# Designing a minibinder against an actinomycete N-acetyltransferase domain protein

The target is an N-acetyltransferase domain-containing protein from Actinomycetes, and the binder has 64 residues. Every structure and binding outcome here comes from computation rather than experiment.

Target sequence: MSDWLARVPLLGSRVHLVPLGPEHAGAWLTGLTADVAEHLSIGPPADRVAALDQVATALTQAGRVPFAQLTPAGEFVGSTSFYDVDEANRSLAVGYTWLVPAAQRSGVNREAKLLLLTRAFDELGAVRVVWHTDERNERSRAAIAALGAVEEGRLRKHRRRRDGSWRTTVQFAMTDEDWPAVRDRLRAGSSS

Starting binder: LKSLGLKFLGPVLYAPLPDTGEYVAIFPVKIRGKEIRLIFESKDEEIIKKIIPIMEKIRKEVDQ

Structure prediction before any mutation:
């Protein structure tokens, strides 16, 4: 059994990343509003069955390890995933990330990245972590670049958006050679 | 069931649903080339627990 696809909790002082499950569908429905979903491939779910279907899709997608993002008190605040998990080349991507607005300025995303990248680089032995983001998603692009990932290219007309337009995807990567400096910076920013 | 093209696409997804007090079992399947999810939901956990082995028996028969 591959540890690279193992669904294990990653626990921090500001956020708990726990395996996503159907039990999160109610909070998923409430939190994944149109504004939150603006740059996601999925739209806001219309009802609880649609939310269950979105969660089930994440759980059955090959090469994906989806997490619920919880506060330490257990309040659901969003989701994130490893995806494109490629153990043979020691590479994976981080994405499918969203947070409810209340959590977006709380240090949750910073700590979630520390937890995910520690898992990927230090525990799994990844040599490469990838991000894909819509070129229109300026917030995500700025956050990924500020994290220390390097833009590698733009995939022109990569995917069809929900509105029918064609998405250019910006690809970033971070390598195991970049990680120690990034880790030290992320840990220094965490005062707990 | 093979004549309908039934194929199971992964393990059952089972959970209690704290927001409703129900229990759910979700079976990802392909029928006639289409991916769908069979969702069984009830406040009676025993019904859900009885459905799971029935569906697993069907999985075993179609996977042969």
């Amino acid at each position: 059994m591959s540890d690279w696809l193992a669904r294990v909790p990653l626990l921090g002082s500001r956020v708990h990343l726990v395996p996503l499950g159907p039990e999160h569908a109610g909070a998923w429905l409430t939190g994944l509003t149109a504004d939150v979903a603006e740059h996601l491939s999925i739209g806001p779910p219309a009802d609880r069955v649609a939310a269950l279907d979105q969660v089930a899709t994440a759980l059955t997608q090959a090469g994906r390890v989806p997490f619920a993002q919880l506060t330490p008190a257990g309040e659901f605040v969003g989701s994130t995933s490893f995806y494109d998990v490629d153990e043979a080349n020691r590479s994976l991507a981080v994405g499918y990330t969203w947070l409810v607005p209340a959590a977006q300025r709380s240090g949750v995303n910073r700590e979630a990245k520390l937890l995910l990248l520690t898992r990927a680089f230090d525990e799994l032995g990844a040599v490469r972590v990838v991000w894909h983001t819509d070129e229109r998603n300026e917030r995500s692009r700025a956050a990924i670049a500020a994290l220390g990932a390097v833009e590698e290219g733009r995939l022109r007309k990569h995917r069809r958006r929900r509105d029918g337009s064609w998405r250019t995807t910006v690809q970033f990567a971070m390598t195991d050679e970049d990680w120690p400096a990034v880790r030290d910076r992320l840990r220094a920013g965490s005062s707990s | 069931l093979k004549s309908l093209g039934l194929k199971f696409l992964g393990p059952v997804l089972y959970a209690p649903l704290p927001d409703t007090g129900e229990y759910v079992a979700i079976f990802p399947v392909k029928i006639r080339g289409k991916e769908i999810r069979l969702i069984f939901e009830s406040k009676d956990e025993e019904i859900i627990k009885k459905i799971i082995p029935i569906m697993e028996k069907i999985r075993k028969e179609v996977d042969q």

The binder lays three strands and a loop against target helices. Its Leu13, Ala15, Ile26 and Pro28 cover a patch formed by the target's Pro22, Glu23, Ala56, Leu59 and Thr60. Binder Arg37 pairs with target Asp53, while binder Glu22 and Glu41 pair with target Arg48.

Each variant is compared with the template, the best design so far. Swapped residues always belong to the binder.

## 1. Asp19 to Ser

Asp19, in the loop, rests against the target's Gly26. With serine there, the variant ranks worse and has no reliable modelled placement. Losing a negative charge near the target's Arg48 may be responsible.

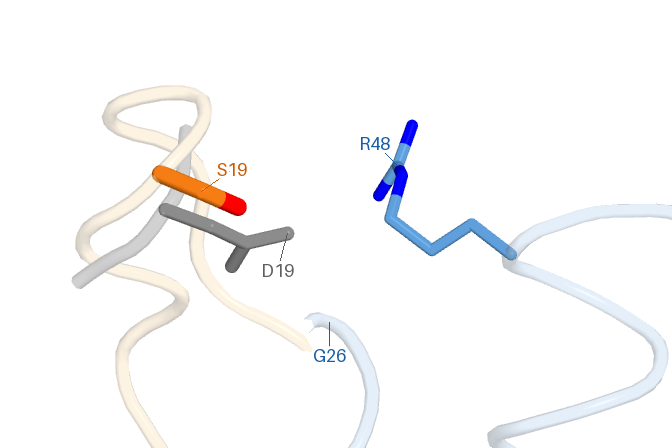
Asp19 to Ser near Gly26 and Arg48, with the old side chain gray, the new one orange and target residues blue. The close-ups each come from a single predicted structure, whose polar contacts are dashed; the text follows the consensus of the predictions, so the two can differ.

## 2. Glu22 to Gln

Glu22, on strand 3, forms a salt bridge with the target's Arg48. The prediction is essentially unchanged, so the template stays. Glutamine hydrogen-bonds to the same arginine, suggesting that a neutral polar partner suffices here.

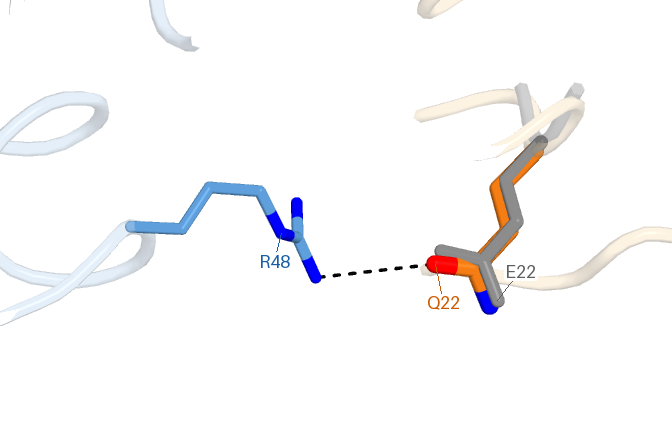
Glu22 to Gln beside target Arg48.

## 3. Thr20 to Gln

Thr20 leans on the target's Arg48 from the loop. The predicted effect is negative, and the binding geometry becomes uncertain. A long, flexible side chain may suit this spot less than a compact, branched one.

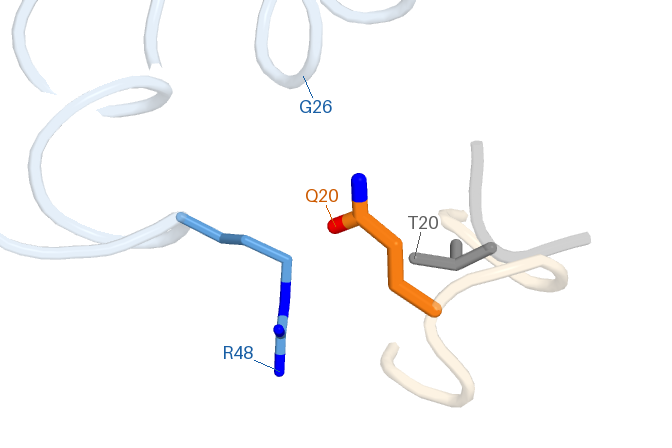
Thr20 to Gln, with target Gly26 and Arg48.

## 4. Val24 to Ile

Val24, on strand 3, only grazes the target's Pro22. Isoleucine comes out behind in the prediction. No dependable arrangement emerges to explain why, though room for the extra carbon may be lacking.

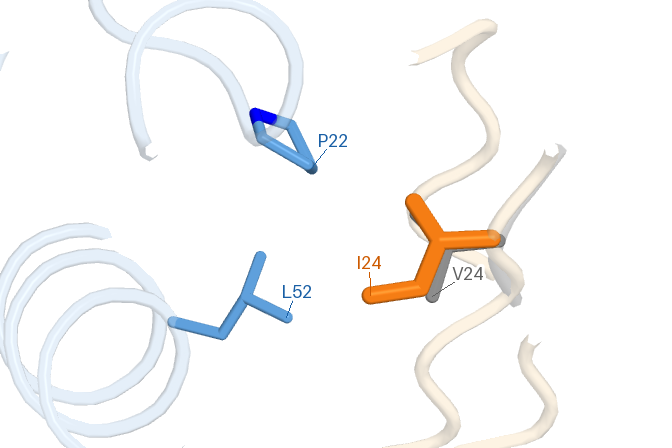
Val24 to Ile near target Pro22 and Leu52.

## 5. Glu22 to Val and Arg37 to Gln

Glu22 pairs with the target's Arg48. Arg37, on strand 4, bridges to Asp53, hydrogen-bonds to Thr57, and lies against both Thr57 and Ala56. The double variant is expected to be a weaker binder, and its position is poorly defined. Both swaps remove a salt bridge, but their effects cannot be separated.

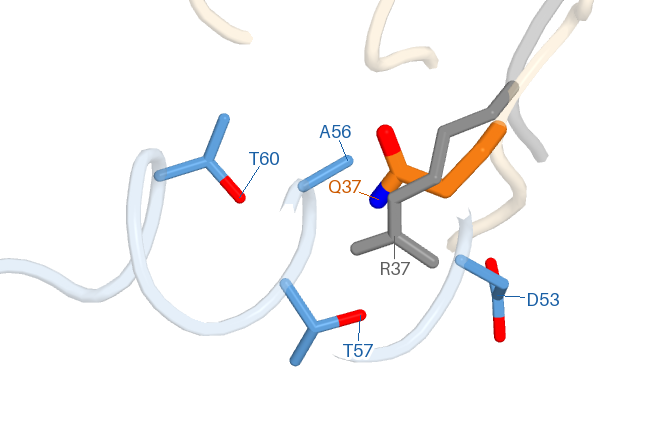
Arg37 to Gln among target Asp53, Ala56, Thr57 and Thr60.

## 6. Glu41 to Ile

Glu41, on strand 4, makes a salt bridge with the target's Arg48. The modelled interface improves, and this variant becomes the template.

Ile41 settles against the target's Leu52, as does binder Val24, and Thr20 gains a hydrogen bond to Arg48. Covering an exposed leucine is probably worth more than the old ion pair, especially with other acidic residues nearby.

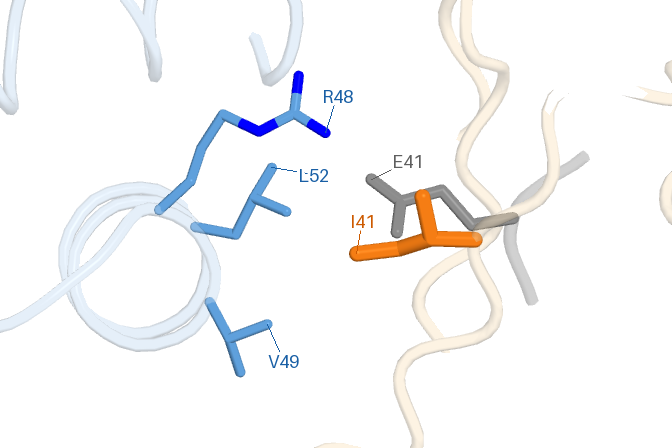
Glu41 to Ile, with target Arg48, Val49 and Leu52.

## 7. Asp19 to Gln

In the new template, Asp19 forms a salt bridge with the target's Arg48. Glutamine ranks worse.

It lies against Gly26 instead. Binder Leu17 reaches the target's Leu52, but Thr20 lets go of Arg48 and Pro18 leaves Glu23. The aspartate's charge appears to hold the loop in place.

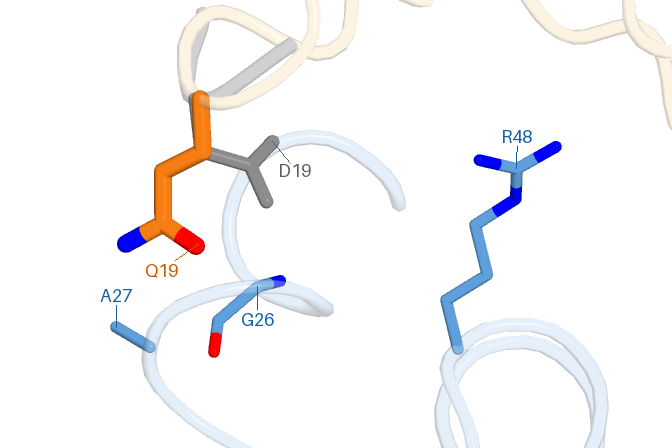
Gln replacing Asp19 near target Gly26, Ala27 and Arg48.

## 8. Leu17 to Asp

Leu17, on strand 2, brushes the target's Pro22, Glu23, Arg48 and Leu52. The variant falls far behind in the prediction, with no trustworthy bound structure. Aspartate plausibly puts charge into a partly nonpolar space near acidic Glu23, and it also favors strands less than leucine does.

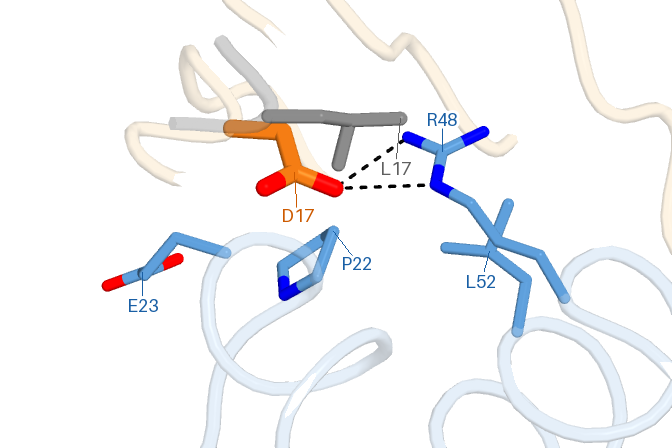
Leu17 to Asp amid target Pro22, Glu23, Arg48 and Leu52.

## 9. Leu13 to Val and Pro28 to Tyr

Leu13, on strand 2, covers the target's Ala56 and Leu59, while Pro28, on strand 3, meets Thr60. The predicted effect is strongly negative, and the binder's placement is in doubt. Valine may be too short or tyrosine too bulky; either could be responsible.

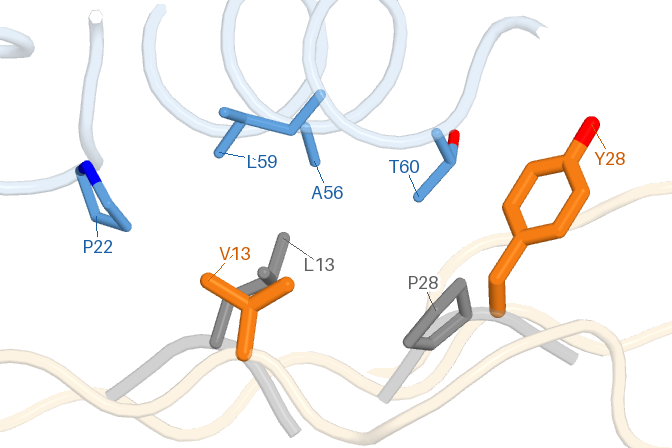
Leu13 to Val and Pro28 to Tyr, facing target Pro22, Ala56, Leu59 and Thr60.

## 10. Ile41 to Arg

Ile41 sits against the target's Leu52. With arginine, the modelled interface deteriorates.

Arg41 brings positive charge close to the target's Arg48, which loses its hydrogen bond with Thr20 and its salt bridge with Glu22. Repulsion probably compounds the loss of nonpolar packing.

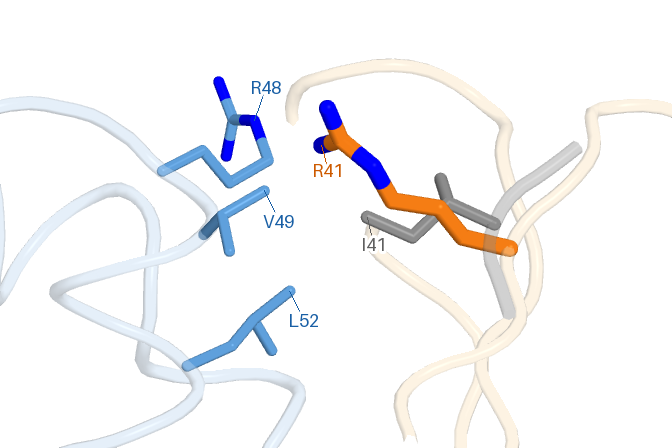
Ile41 to Arg, with target Arg48, Val49 and Leu52.

## 11. Arg37 to Asn

Arg37 pairs with the target's Asp53, hydrogen-bonds to Thr57 and touches Ala56. The asparagine variant is expected to be a much stronger binder and takes over as the template.

Asn37 hydrogen-bonds to Thr57 and to both the side chain and backbone of Asp53, while keeping contact with Ala56. Binder Leu17 also gains contact with Leu52. The short amide may let the sheet fit the helix more snugly. The longer glutamine was tried only alongside another swap, so it offers no clean comparison.

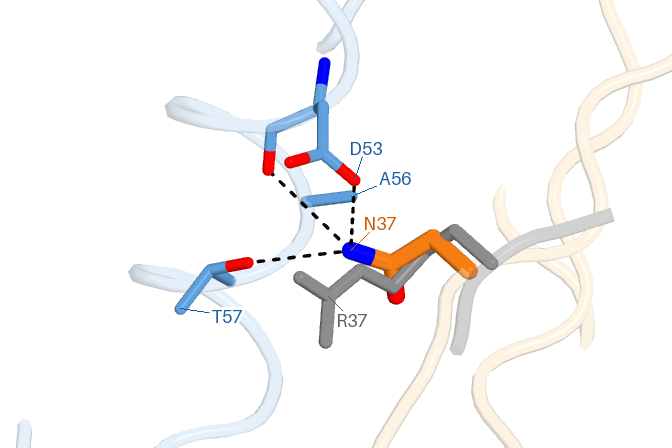
Arg37 to Asn against target Asp53, Ala56 and Thr57.

## 12. Leu13 to Phe and Asp19 to Ile

Leu13 contacts the target's Ala56 and Leu59, and Asp19 bridges to Arg48. Together the swaps rank worse.

Phe13 keeps Leu59 but trades Ala56 for Pro22, and binder Ala15 gains contact with Glu23. Ile19 rests on Gly26, and Thr20 again loses Arg48. The loop changes echo variant 7, which hints at a cost from removing Asp19 and leaves phenylalanine's own effect unknown.

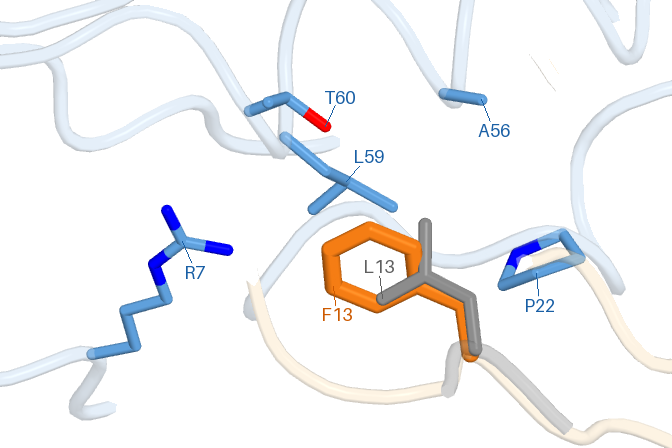
Leu13 to Phe, with target Arg7, Pro22, Ala56, Leu59 and Thr60.

## 13. Asp19 to Gly and Ile26 to Val

Asp19 pairs with the target's Arg48, while Ile26, on strand 3, spans Pro22, Leu52 and Ala56. The modelled interface deteriorates sharply.

Gly19 makes no lasting contact, Thr20 disengages from Arg48, and Val26 only skims Ala56. A looser loop and a gap in the nonpolar center could both contribute.

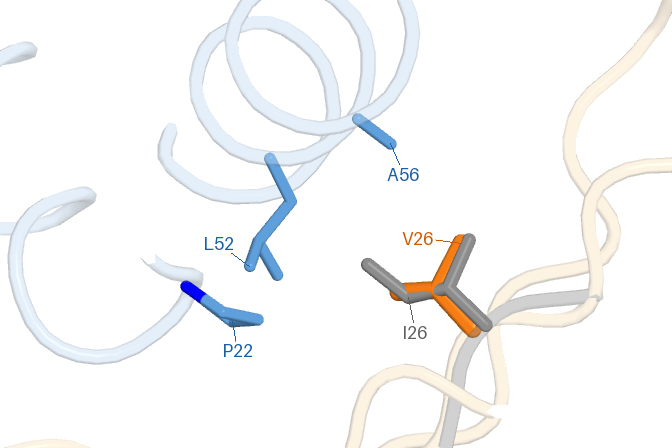
Ile26 to Val opposite target Pro22, Leu52 and Ala56.

## 14. Val24 to Gly

Val24 now nestles against the target's Leu52. Glycine ranks far worse.

It has no persistent target contact, and Asn37 loses Ala56, although Leu17 picks up Arg48. Glycine likely leaves a cavity and loosens the strand. Given the earlier isoleucine result, valine seems a good size here.

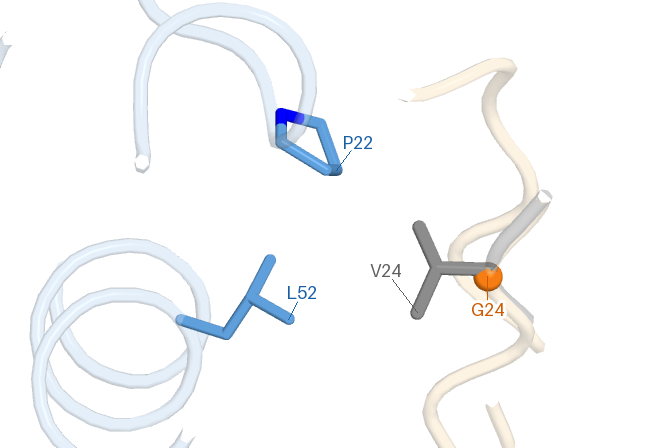
Val24 to Gly near target Pro22 and Leu52.

## 15. Thr20 to Ile and Glu45 to Lys

Thr20 touches and hydrogen-bonds to the target's Arg48, whereas Glu45, in helix 1, has no regular contact with the target. The pair comes out ahead in the prediction and is carried forward.

Ile20 stays against Arg48 without the hydrogen bond, and Lys45 remains out of contact. Leu17 loses Leu52, Pro18 loses Glu23, and the Glu22 salt bridge disappears. These contacts do not explain the gain. Isoleucine may suit the arginine's aliphatic stem, but neither swap was tested alone.

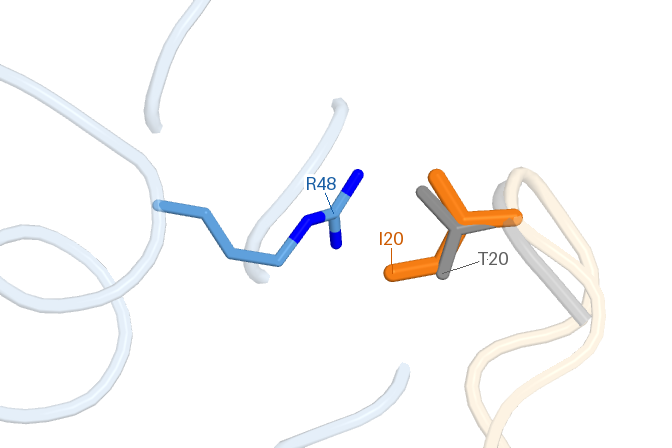
Thr20 to Ile beside target Arg48.

## The final design

The best design overall is variant 15: LKSLGLKFLGPVLYAPLPDIGEYVAIFPVKIRGKEINLIFISKDKEIIKKIIPIMEKIRKEVDQ

It carries Glu41 to Ile, Arg37 to Asn, Thr20 to Ile and Glu45 to Lys. It ranks far better than the start, and its interface is predicted with confidence.

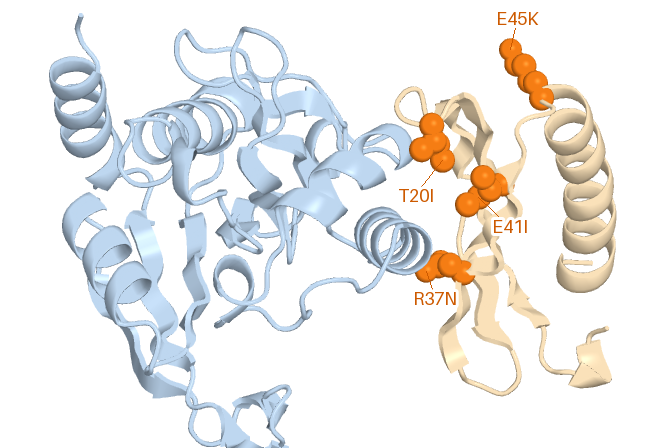
The final complex, with the target pale blue, the binder pale orange and side chains that differ from the start as orange spheres.

## What this target wants

The predictions favor a nonpolar sheet face around the target's Leu52, supplied by binder Val24, Ile26, Ile39 and Ile41. Leu13, Ala15 and Pro28 extend that cover toward Pro22, Leu59 and Thr60, though their individual importance is untested.

At the edges, the models prefer a short amide at binder position 37, hydrogen-bonding to the target's Asp53 and Thr57, and aspartate at 19 to pair with Arg48. A branched threonine or isoleucine suits position 20, while the charge at 22 appears dispensable.

The computed results argue against charge at binder position 41, aspartate at 17, glutamine at 20, and either enlarging or removing the side chain at 24. Every variant that gives up Asp19 also ranks worse.